# Tuning a nanobody against holo-[acyl-carrier-protein] synthase

The target is holo-[acyl-carrier-protein] synthase from Gordonia.

Target sequence: MRISVGCDLIDVADVAESIDTFGDRYLHRVYTEQEVAACEGSAFAERLAARFAAKEAVIKALGMVDVPTPLREIEVVSRAGVPSVVLSGGVARWADACGWSGSSVSLSHTGSQAMAVVMGFVRE

Starting nanobody, numbered sequentially along its chain: EVQLVESGGGLVQAGGSLRLFCAASGFTFSTSLMAWLRQAPGKRREWVALISHDGSAEYADSVKDRFTISRDNAKNTVSLQMNSLKPEDTAIYFCARFLHFILLLWGQGTQVTVSS

Here is the predicted structure of the unmutated complex.
């Protein structure tokens, strides 16, 4: 088994600006309905920024940096407070082609920055 | 060195037309989502038009069918053709660069004033 790693750090203000400027157009293009619902409440922009960072970290770990990638196909789900990544569509097919058998994700944020680290488990 | 420079603003009578230009430098223009935003006095900044790397365009309802966004990837420029201008279109217009709908850069802006 081989490990593929990706990491991303983003300013929360950038996500907040996109929400303010584009509203539902931004939210619907980047996140699933479940992701938005999971972030509603306090720290909305911070929690969305962390999920955005997770999507970028997945793209880096898969080597898709120059490929237009539908970010909704990279979903961060939470069960009992533990985040995980679920891939769908073209991203899932790309991950299968790379030999990804699973992944692990960790998210973190402050009031000003959010980050994610993703580890893909690659068969061989 | 990374810059967006807007031009083409000015004073125009209602019903008139203007064409705005944005010159981009210092980044990979051909893969960027580009947009025009505007801000009227005392109001929030709002988006006006978007254009994807492949030339597909989207418009705010208030300007649809009156404004046309276009890009020239060879010259690293974005333009906004504004027809049938109304006093409500009076604003500072900004060229902006986005990656996955995250604002990366915007310019100083160019003033458009539409008199009745």
């Amino acid at each position: 088994m081989r490990i593929s790693v990706g990491c991303d750090l983003i300013d929360v203000a950038d996500v907040a600006e996109s929400i303010d400027t584009f509203g539902d157009r931004y939210l619907h293009r980047v996140y699933t309905e479940q992701e938005v619902a999971a972030c509603e409440g306090s720290a909305f922009a911070e929690r969305l920024a962390a999920r955005f960072a997770a999507k970028e970290a997945v793209i880096k770990a898969l080597g898709m940096v120059d490929v237009p990638t539908p970010l909704r196909e990279i979903e961060v789900v939470s069960r009992a407070g533990v985040p995980s990544v679920v891939l769908s569509g073209g991203v899932a097919r790309w991950a299968d082609a790379c030999g990804w058998s699973g992944s692990s994700v960790s998210l973190s944020h402050t009031g000003s920055q959010a980050m994610a680290v993703v580890m893909g488990f690659v068969r061989e | 060195e990374v810059q967006l420079v807007e031009s083409g603003g000015g004073l125009v009578q209602a019903g008139g037309s203007l064409r705005l230009f944005c010159a981009a430098s210092g980044f990979t223009f051909s893969t960027s989502l580009m947009a025009w935003l505007r801000q009227a006095p005392g109001k929030r900044r709002e988006w006006v038009a978007l254009i994807s790397h492949d030339g597909s365009a989207e418009y705010a309802d208030s300007v649809k069918d009156r404004f046309t966004i276009s890009r020239d990837n060879a010259k690293n420029t974005v333009s906004l053709q504004m027809n049938s201008l109304k006093p409500e279109d009076t604003a500072i217009y900004f060229c902006a660069r986005f990656l996955h709908f995250i604002l990366l850069l915007w310019g100083q802006g160019t003033q458009v004033t539409v008199s009745s």

All structures and all effects of sequence changes described here are computed predictions, not measurements.

## F101L and I102F

Taking the starting nanobody as the template, the best design so far, how does predicted affinity change with F101L and I102F in its CDR3 loop?

It holds steady, and the template stays. The binder's Phe101 lies against target Phe22, Arg25, Tyr26 and Arg29, with a backbone hydrogen bond to Ser18. Leucine keeps only Arg29. Next door, Phe102 retains target Asp14, Val15 and Phe52 but loses Ile10 and Tyr26. The contacts do not explain why these losses are tolerated.

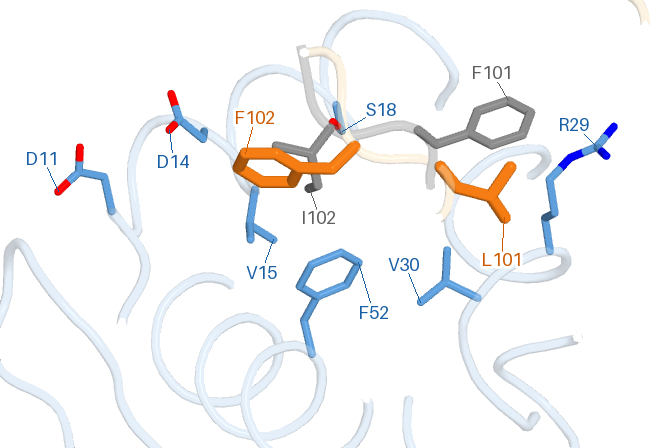
F101L and I102F, with old side chains in gray, new ones in orange, and target residues including Asp14, Val15, Arg29 and Phe52 in blue. Only one of the repeated predictions is pictured each time, with dashes for its possible hydrogen bonds; the text counts only contacts that most of the models share.

## F101W

What is the predicted consequence of F101W for binding?

None, so the substitution is not kept. Tryptophan holds on to target Tyr26 and Arg29 and reaches Val30, while giving up Phe22, Arg25 and the bond to Ser18. The binder's His100 also settles against target Glu56. Gains and losses may simply cancel.

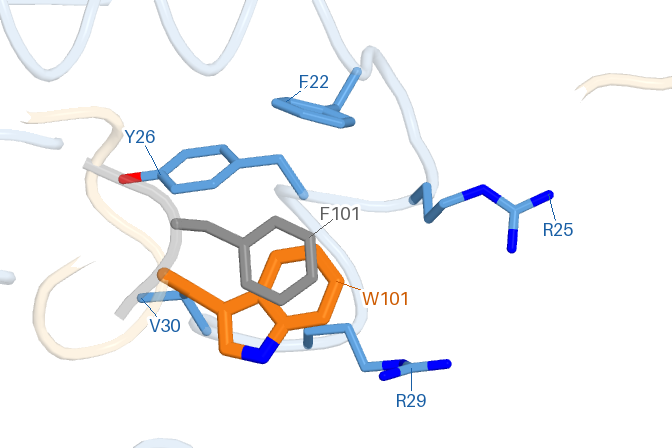
F101W beside target Phe22, Arg25, Tyr26, Arg29 and Val30.

## F98Y

Is the F98Y variant, altered in CDR3, predicted to bind less or more avidly than the template?

Far more avidly, and it becomes the template. Both rings rest against target Phe22, so the contacts leave this large gain unexplained. Tyrosine adds only a hydroxyl, which might suit a partly exposed ring edge.

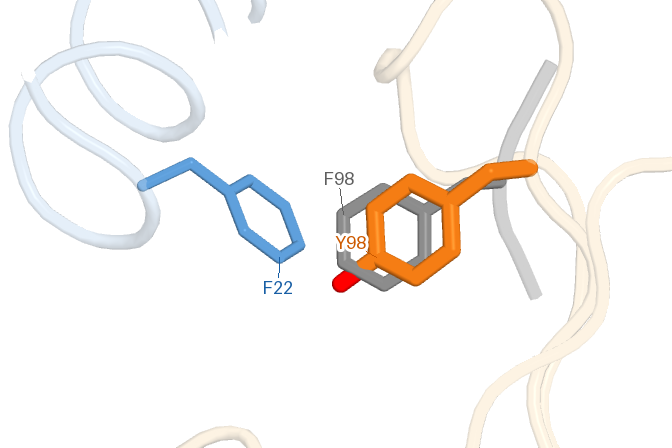
F98Y beside target Phe22.

## L50E

What happens to predicted affinity with L50E in CDR2?

It falls sharply, and Leu50 stays. Leucine makes a hydrophobic contact with target Phe22, whereas the glutamate variant cannot be placed on the target with confidence. A likely reason is the cost of stripping water from a charged group to set it against a nonpolar ring.

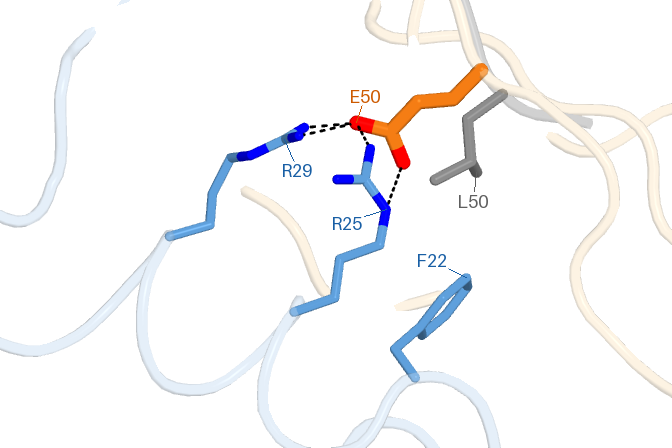
L50E with target Phe22, Arg25 and Arg29.

## T28I and Y98F

Which word describes the expected effect on binding of T28I in CDR1 together with Y98F?

Decline, and a large one, so neither is kept. The binder's Thr28 leans on target Asp66, which isoleucine only grazes. Phe98 still meets target Phe22, but the binder's Phe101 loses that ring, and the backbone bond to target Ser18 passes from Phe101 to Leu103. Undoing the earlier gain at position 98 is the probable cause, though T28I may contribute.

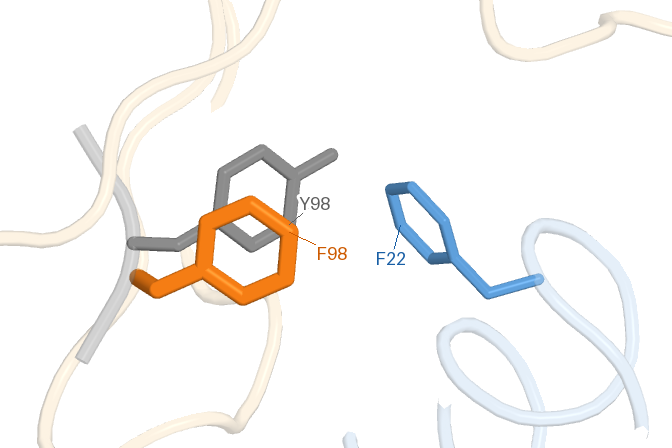
Y98F beside target Phe22.

## L99W and F101W

With L99W and F101W in CDR3, should we expect the nanobody to bind less or more avidly?

More avidly, by prediction, and both enter the template. Leu99 skims target Phe52, while Trp99 lightly brushes Glu56 and Asp66. Trp101 keeps phenylalanine's hold on target Ser18, Phe22, Tyr26 and Arg29, and adds Arg25 and Val30. The broader ring may cover this helical surface better, but F101W alone made no difference on an earlier template, so the gain belongs to the pair.

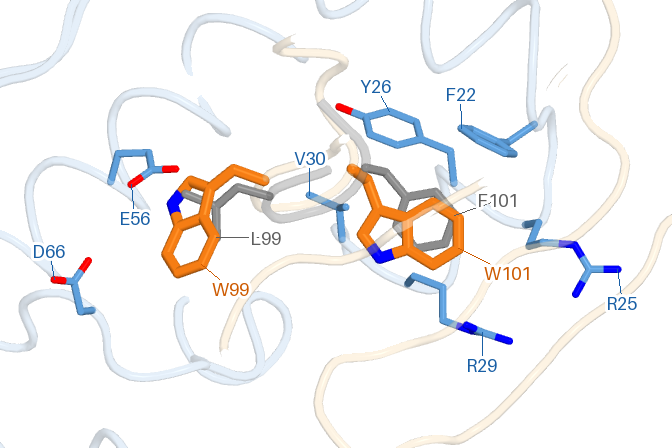
L99W and F101W among target Phe22, Arg25, Tyr26, Arg29, Val30, Glu56 and Asp66.

## Y59G

How does predicted affinity respond to Y59G in CDR2?

It stays about level, and the template keeps Tyr59. Tyrosine has only a glancing contact with target Arg25, and glycine has no lasting contact. The ring appears to contribute little to the interface.

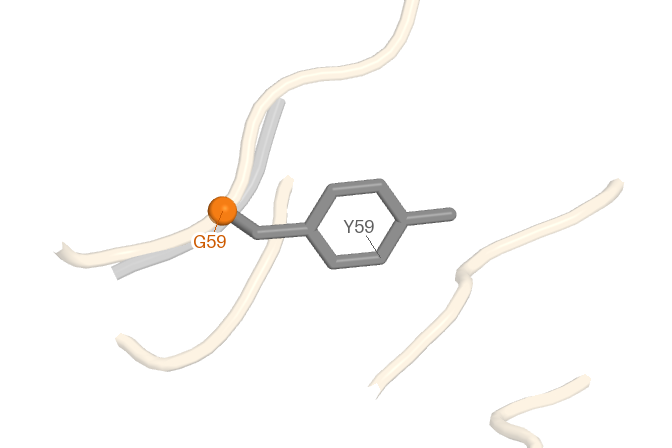
Y59G, with no target residue near enough to be drawn.

## S52E and L104K

What do S52E in CDR2 and L104K in CDR3 bring to modelled binding?

Improvement, and both are carried forward. Ser52 has no stable partner, but Glu52 forms a salt bridge with target Arg29. Neither leucine nor lysine at binder position 104 engages the target consistently. The new charge pair is the more plausible explanation, although this step does not separate the two substitutions.

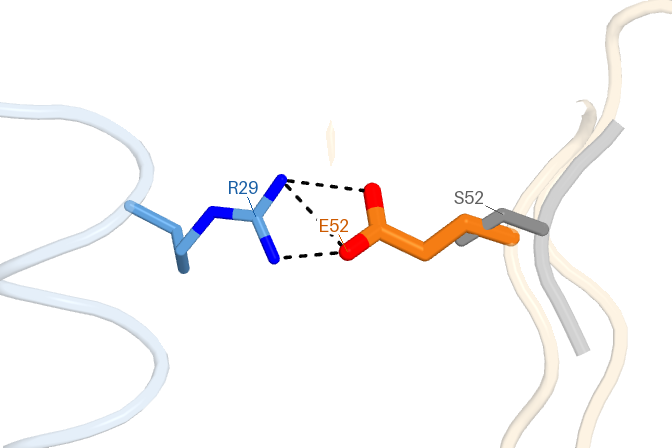
S52E beside target Arg29.

## E52D and W101F

Does a variant with E52D and W101F bind less or more avidly in the prediction?

Less avidly, so the template stands. The shorter Asp52 still pairs with target Arg29. Phe101 keeps most of tryptophan's partners but loses target Arg25 and Val30. Reduced coverage, a less favorable salt bridge geometry, or both could be responsible.

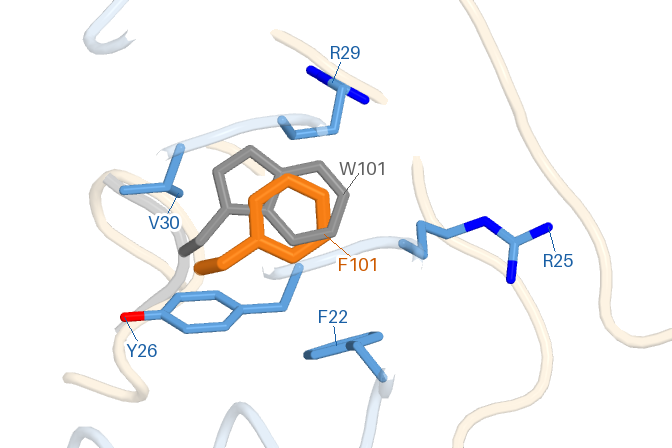
W101F with target Phe22, Arg25, Tyr26, Arg29 and Val30.

## L33M and L103R

What change in predicted affinity follows L33M in CDR1 and L103R in CDR3?

It rises, and both join the template. Leu103 only grazes target Glu17 and Ser18, whereas Arg103 makes a salt bridge with Glu17. Met33 just reaches target Phe22, where leucine had no lasting contact. Elsewhere, the binder's Trp99 gains target Val67 and Pro68, and His100 bonds to the backbone of target Thr69, though Glu58 lies less closely against target Arg25. Charge pairing and a better seated CDR3 may both help, but neither substitution is tested alone.

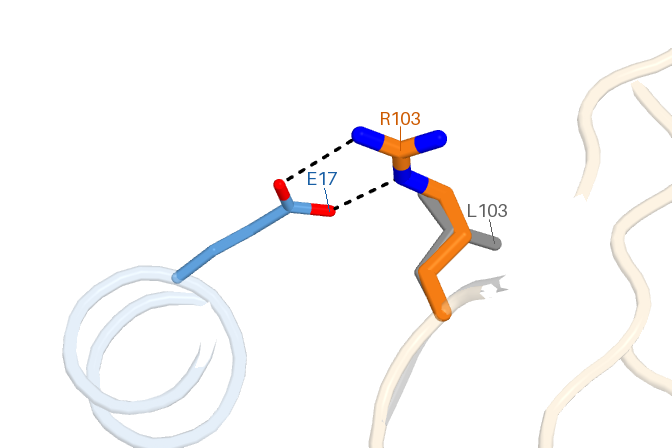
L103R beside target Glu17.

## T31N and W101V

What verdict sums up the predicted binding effect of T31N in CDR1 with W101V?

Decline. It is steep, and both are discarded. Asn31 meets target Pro68 as threonine does. Val101 cannot match tryptophan's reach to target Phe22 and Arg25, and the binder's Trp99 comes away from target Asp66, Val67 and Pro68. The small, branched valine may unsettle CDR3, although a share for T31N cannot be excluded.

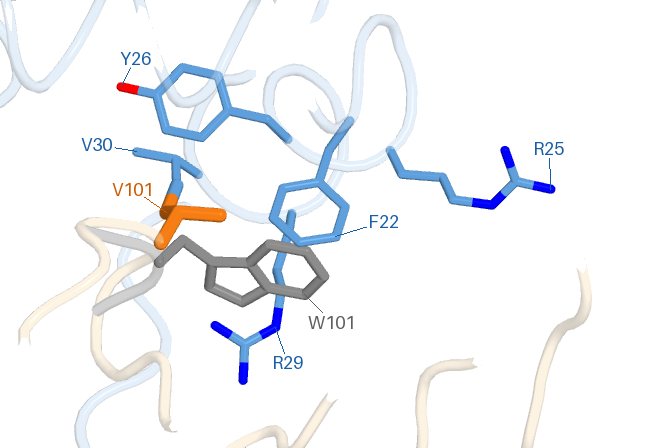
W101V with target Phe22, Arg25, Tyr26, Arg29 and Val30.

## Y59R

Is the Y59R variant expected to bind less or more avidly than the template?

About equally avidly in the prediction, so Tyr59 remains. Arginine loses the faint contact with target Arg25 and finds no regular partner. As with glycine, the result suggests that this position is peripheral.

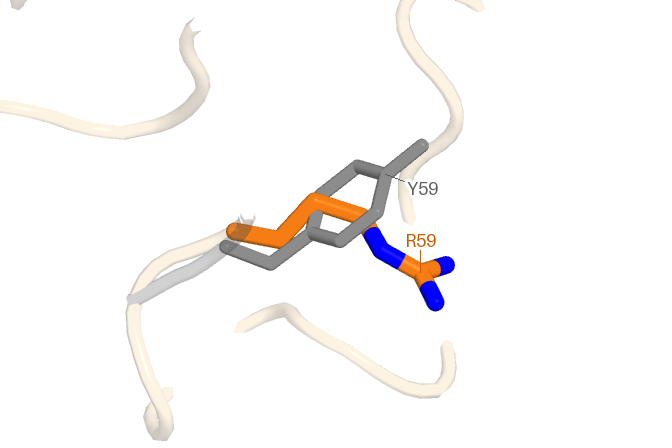
Y59R, with no target residue close enough to appear.

## Y98F

Where does predicted affinity go with Y98F on its own?

It falls, and Tyr98 is retained. Either ring contacts target Phe22, but with phenylalanine the binder's Trp99 loses target Pro68, and His100 loses its bond to the backbone of target Thr69. This step isolates the hydroxyl, which may help indirectly by positioning the rest of CDR3.

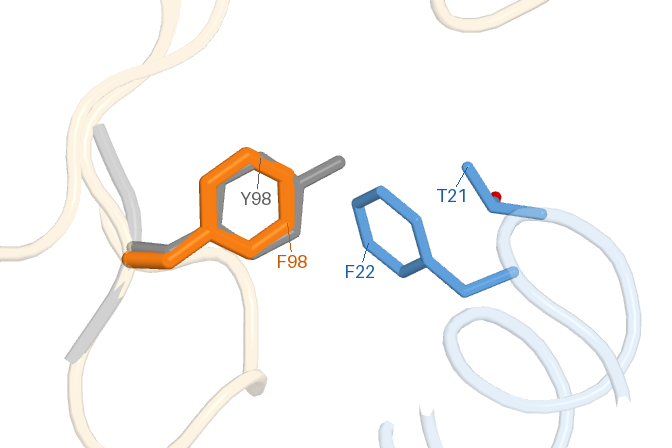
Y98F beside target Thr21 and Phe22.

## M33R and E52D

What is the computed consequence for binding of M33R with E52D?

Decline, by a wide margin, leaving the template unchanged. Arg33 loses methionine's light touch on target Phe22, Asp52 makes no salt bridge to target Arg29, and the binder's His100 lets go of target Thr69. Aspartate managed that bridge earlier, so its shortness cannot be the whole story. Perhaps the added positive charge repels Arg29 or competes for the acid.

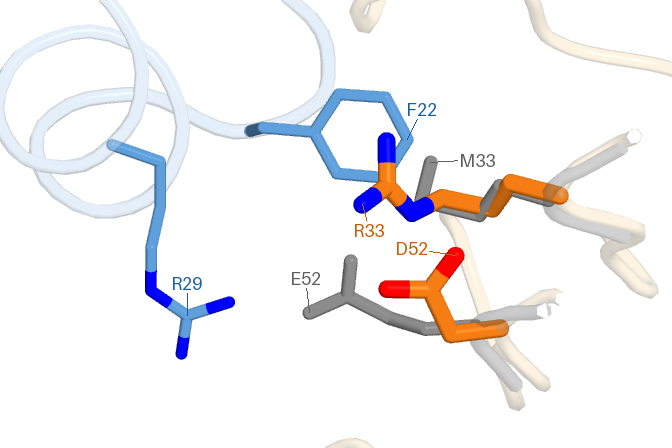
M33R and E52D with target Phe22 and Arg29.

## H100Y

Would H100Y in CDR3 make the modelled nanobody bind less or more avidly?

Less avidly, according to the prediction, so His100 stays. Histidine sits against target Phe52 and Leu71 and forms hydrogen bonds with Glu56 and the Thr69 backbone. Tyrosine reaches target Ile59 and adds bonds to the Val67 backbone and Thr69, but gives up the bond to Glu56. The binder's Trp99 also loses target Asp66, Val67 and Pro68. The larger ring seems to win its new contacts at its neighbor's expense.

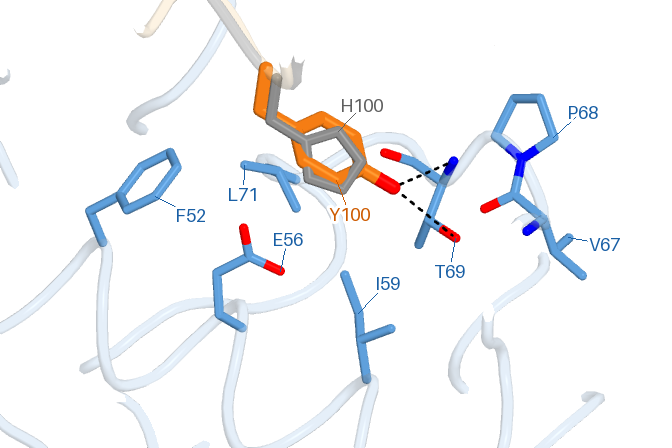
H100Y among target Phe52, Glu56, Ile59, Val67, Pro68, Thr69 and Leu71.

## L50Y and I102L

How is predicted affinity affected by L50Y together with I102L?

It drops, and neither is adopted. Tyr50 preserves the contact with target Phe22 and adds a hydrogen bond to Arg25. Leu102 keeps target Asp14, Val15 and Phe52 but misses Ile10. Meanwhile, the binder's Glu58 loses its salt bridge to target Arg29, and Trp101 loses target Arg25. Tyrosine may disturb these arginines, or leucine may fit its pocket less well.

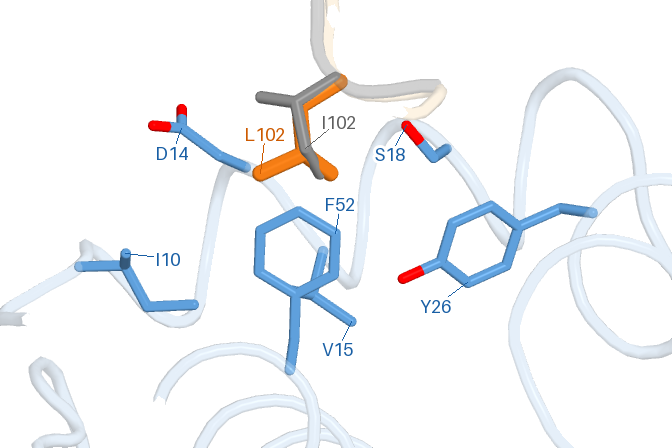
I102L among target Ile10, Asp14, Val15, Ser18, Tyr26 and Phe52.

## L50Y and W101R

Which word fits the predicted effect on binding of L50Y with W101R?

Decline, a severe one, and the template is kept. The nanobody shifts on the target. Arg101 leaves tryptophan's site for faint contacts with target Phe52 and Glu56, and Tyr50 only skims target Phe22 and Arg25. The binder's Trp99 trades target Asp66 and Val67 for Tyr26 and Arg29, and Glu58 loses its bridge to Arg29. Repulsion between Arg101 and the target's arginines could drive the shift, with L50Y possibly adding to the cost.

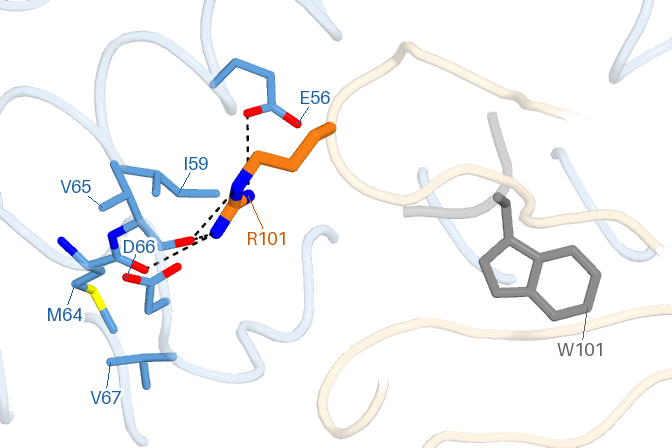
W101R, with the old binder laid onto the new pose, near target Glu56, Ile59, Met64, Val65, Asp66 and Val67.

## The resulting design

The best design overall carries L33M, S52E, F98Y, L99W, F101W, L103R and L104K. It is predicted to bind far better than the starting nanobody, and its interface is modelled with confidence.

Final sequence: EVQLVESGGGLVQAGGSLRLFCAASGFTFSTSMMAWLRQAPGKRREWVALIEHDGSAEYADSVKDRFTISRDNAKNTVSLQMNSLKPEDTAIYFCARYWHWIRKLWGQGTQVTVSS

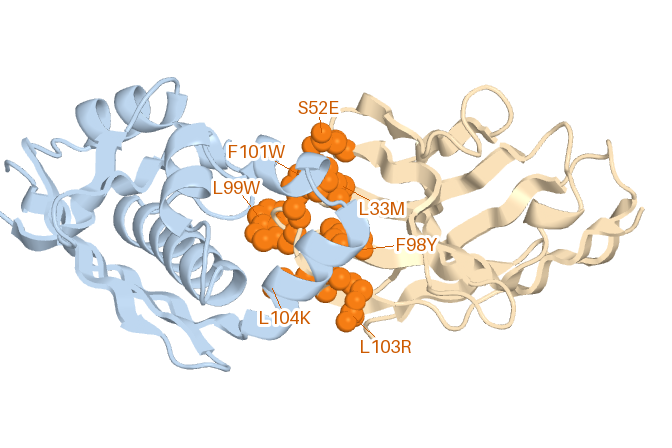
The whole final complex, with the target in pale blue, the binder in pale orange, and side chains that differ from the start as orange spheres.

## What this target wants from a binder

The predictions favor hydrophobic and aromatic cover for target Phe22, supplied by the binder's Trp47, Leu50, Tyr98 and Trp101. Tyrosine over phenylalanine at 98 is the clearest preference, tested alone in both directions. In the final design, the broad ring of Trp101 also spans target Arg25, Tyr26, Arg29 and Val30, though its benefit appears only alongside other substitutions.

Around this patch, they favor complementary charges: binder Glu52 and Glu58 for target Arg29, Glu58 also for Arg25, Arg103 for target Glu17, and framework Arg44 for target Asp20.

They also favor a compact, hydrogen-bonding histidine at binder position 100, linking target Glu56 and Thr69. Beside it, hydrophobic Ile102 meets target Ile10, Val15 and Phe52, and Trp99 lies along the target's Asp66 to Pro68 loop, whose proline also contacts binder Thr31 and His53. Binder position 59 appears to matter little.

The predictions argue against glutamate at binder position 50 and tyrosine at 100. Less certainly, because the evidence comes from paired substitutions, they disfavor valine or arginine at 101, tyrosine at 50, arginine at 33 and aspartate at 52. A new contact is worth seeking only if the neighboring ones survive.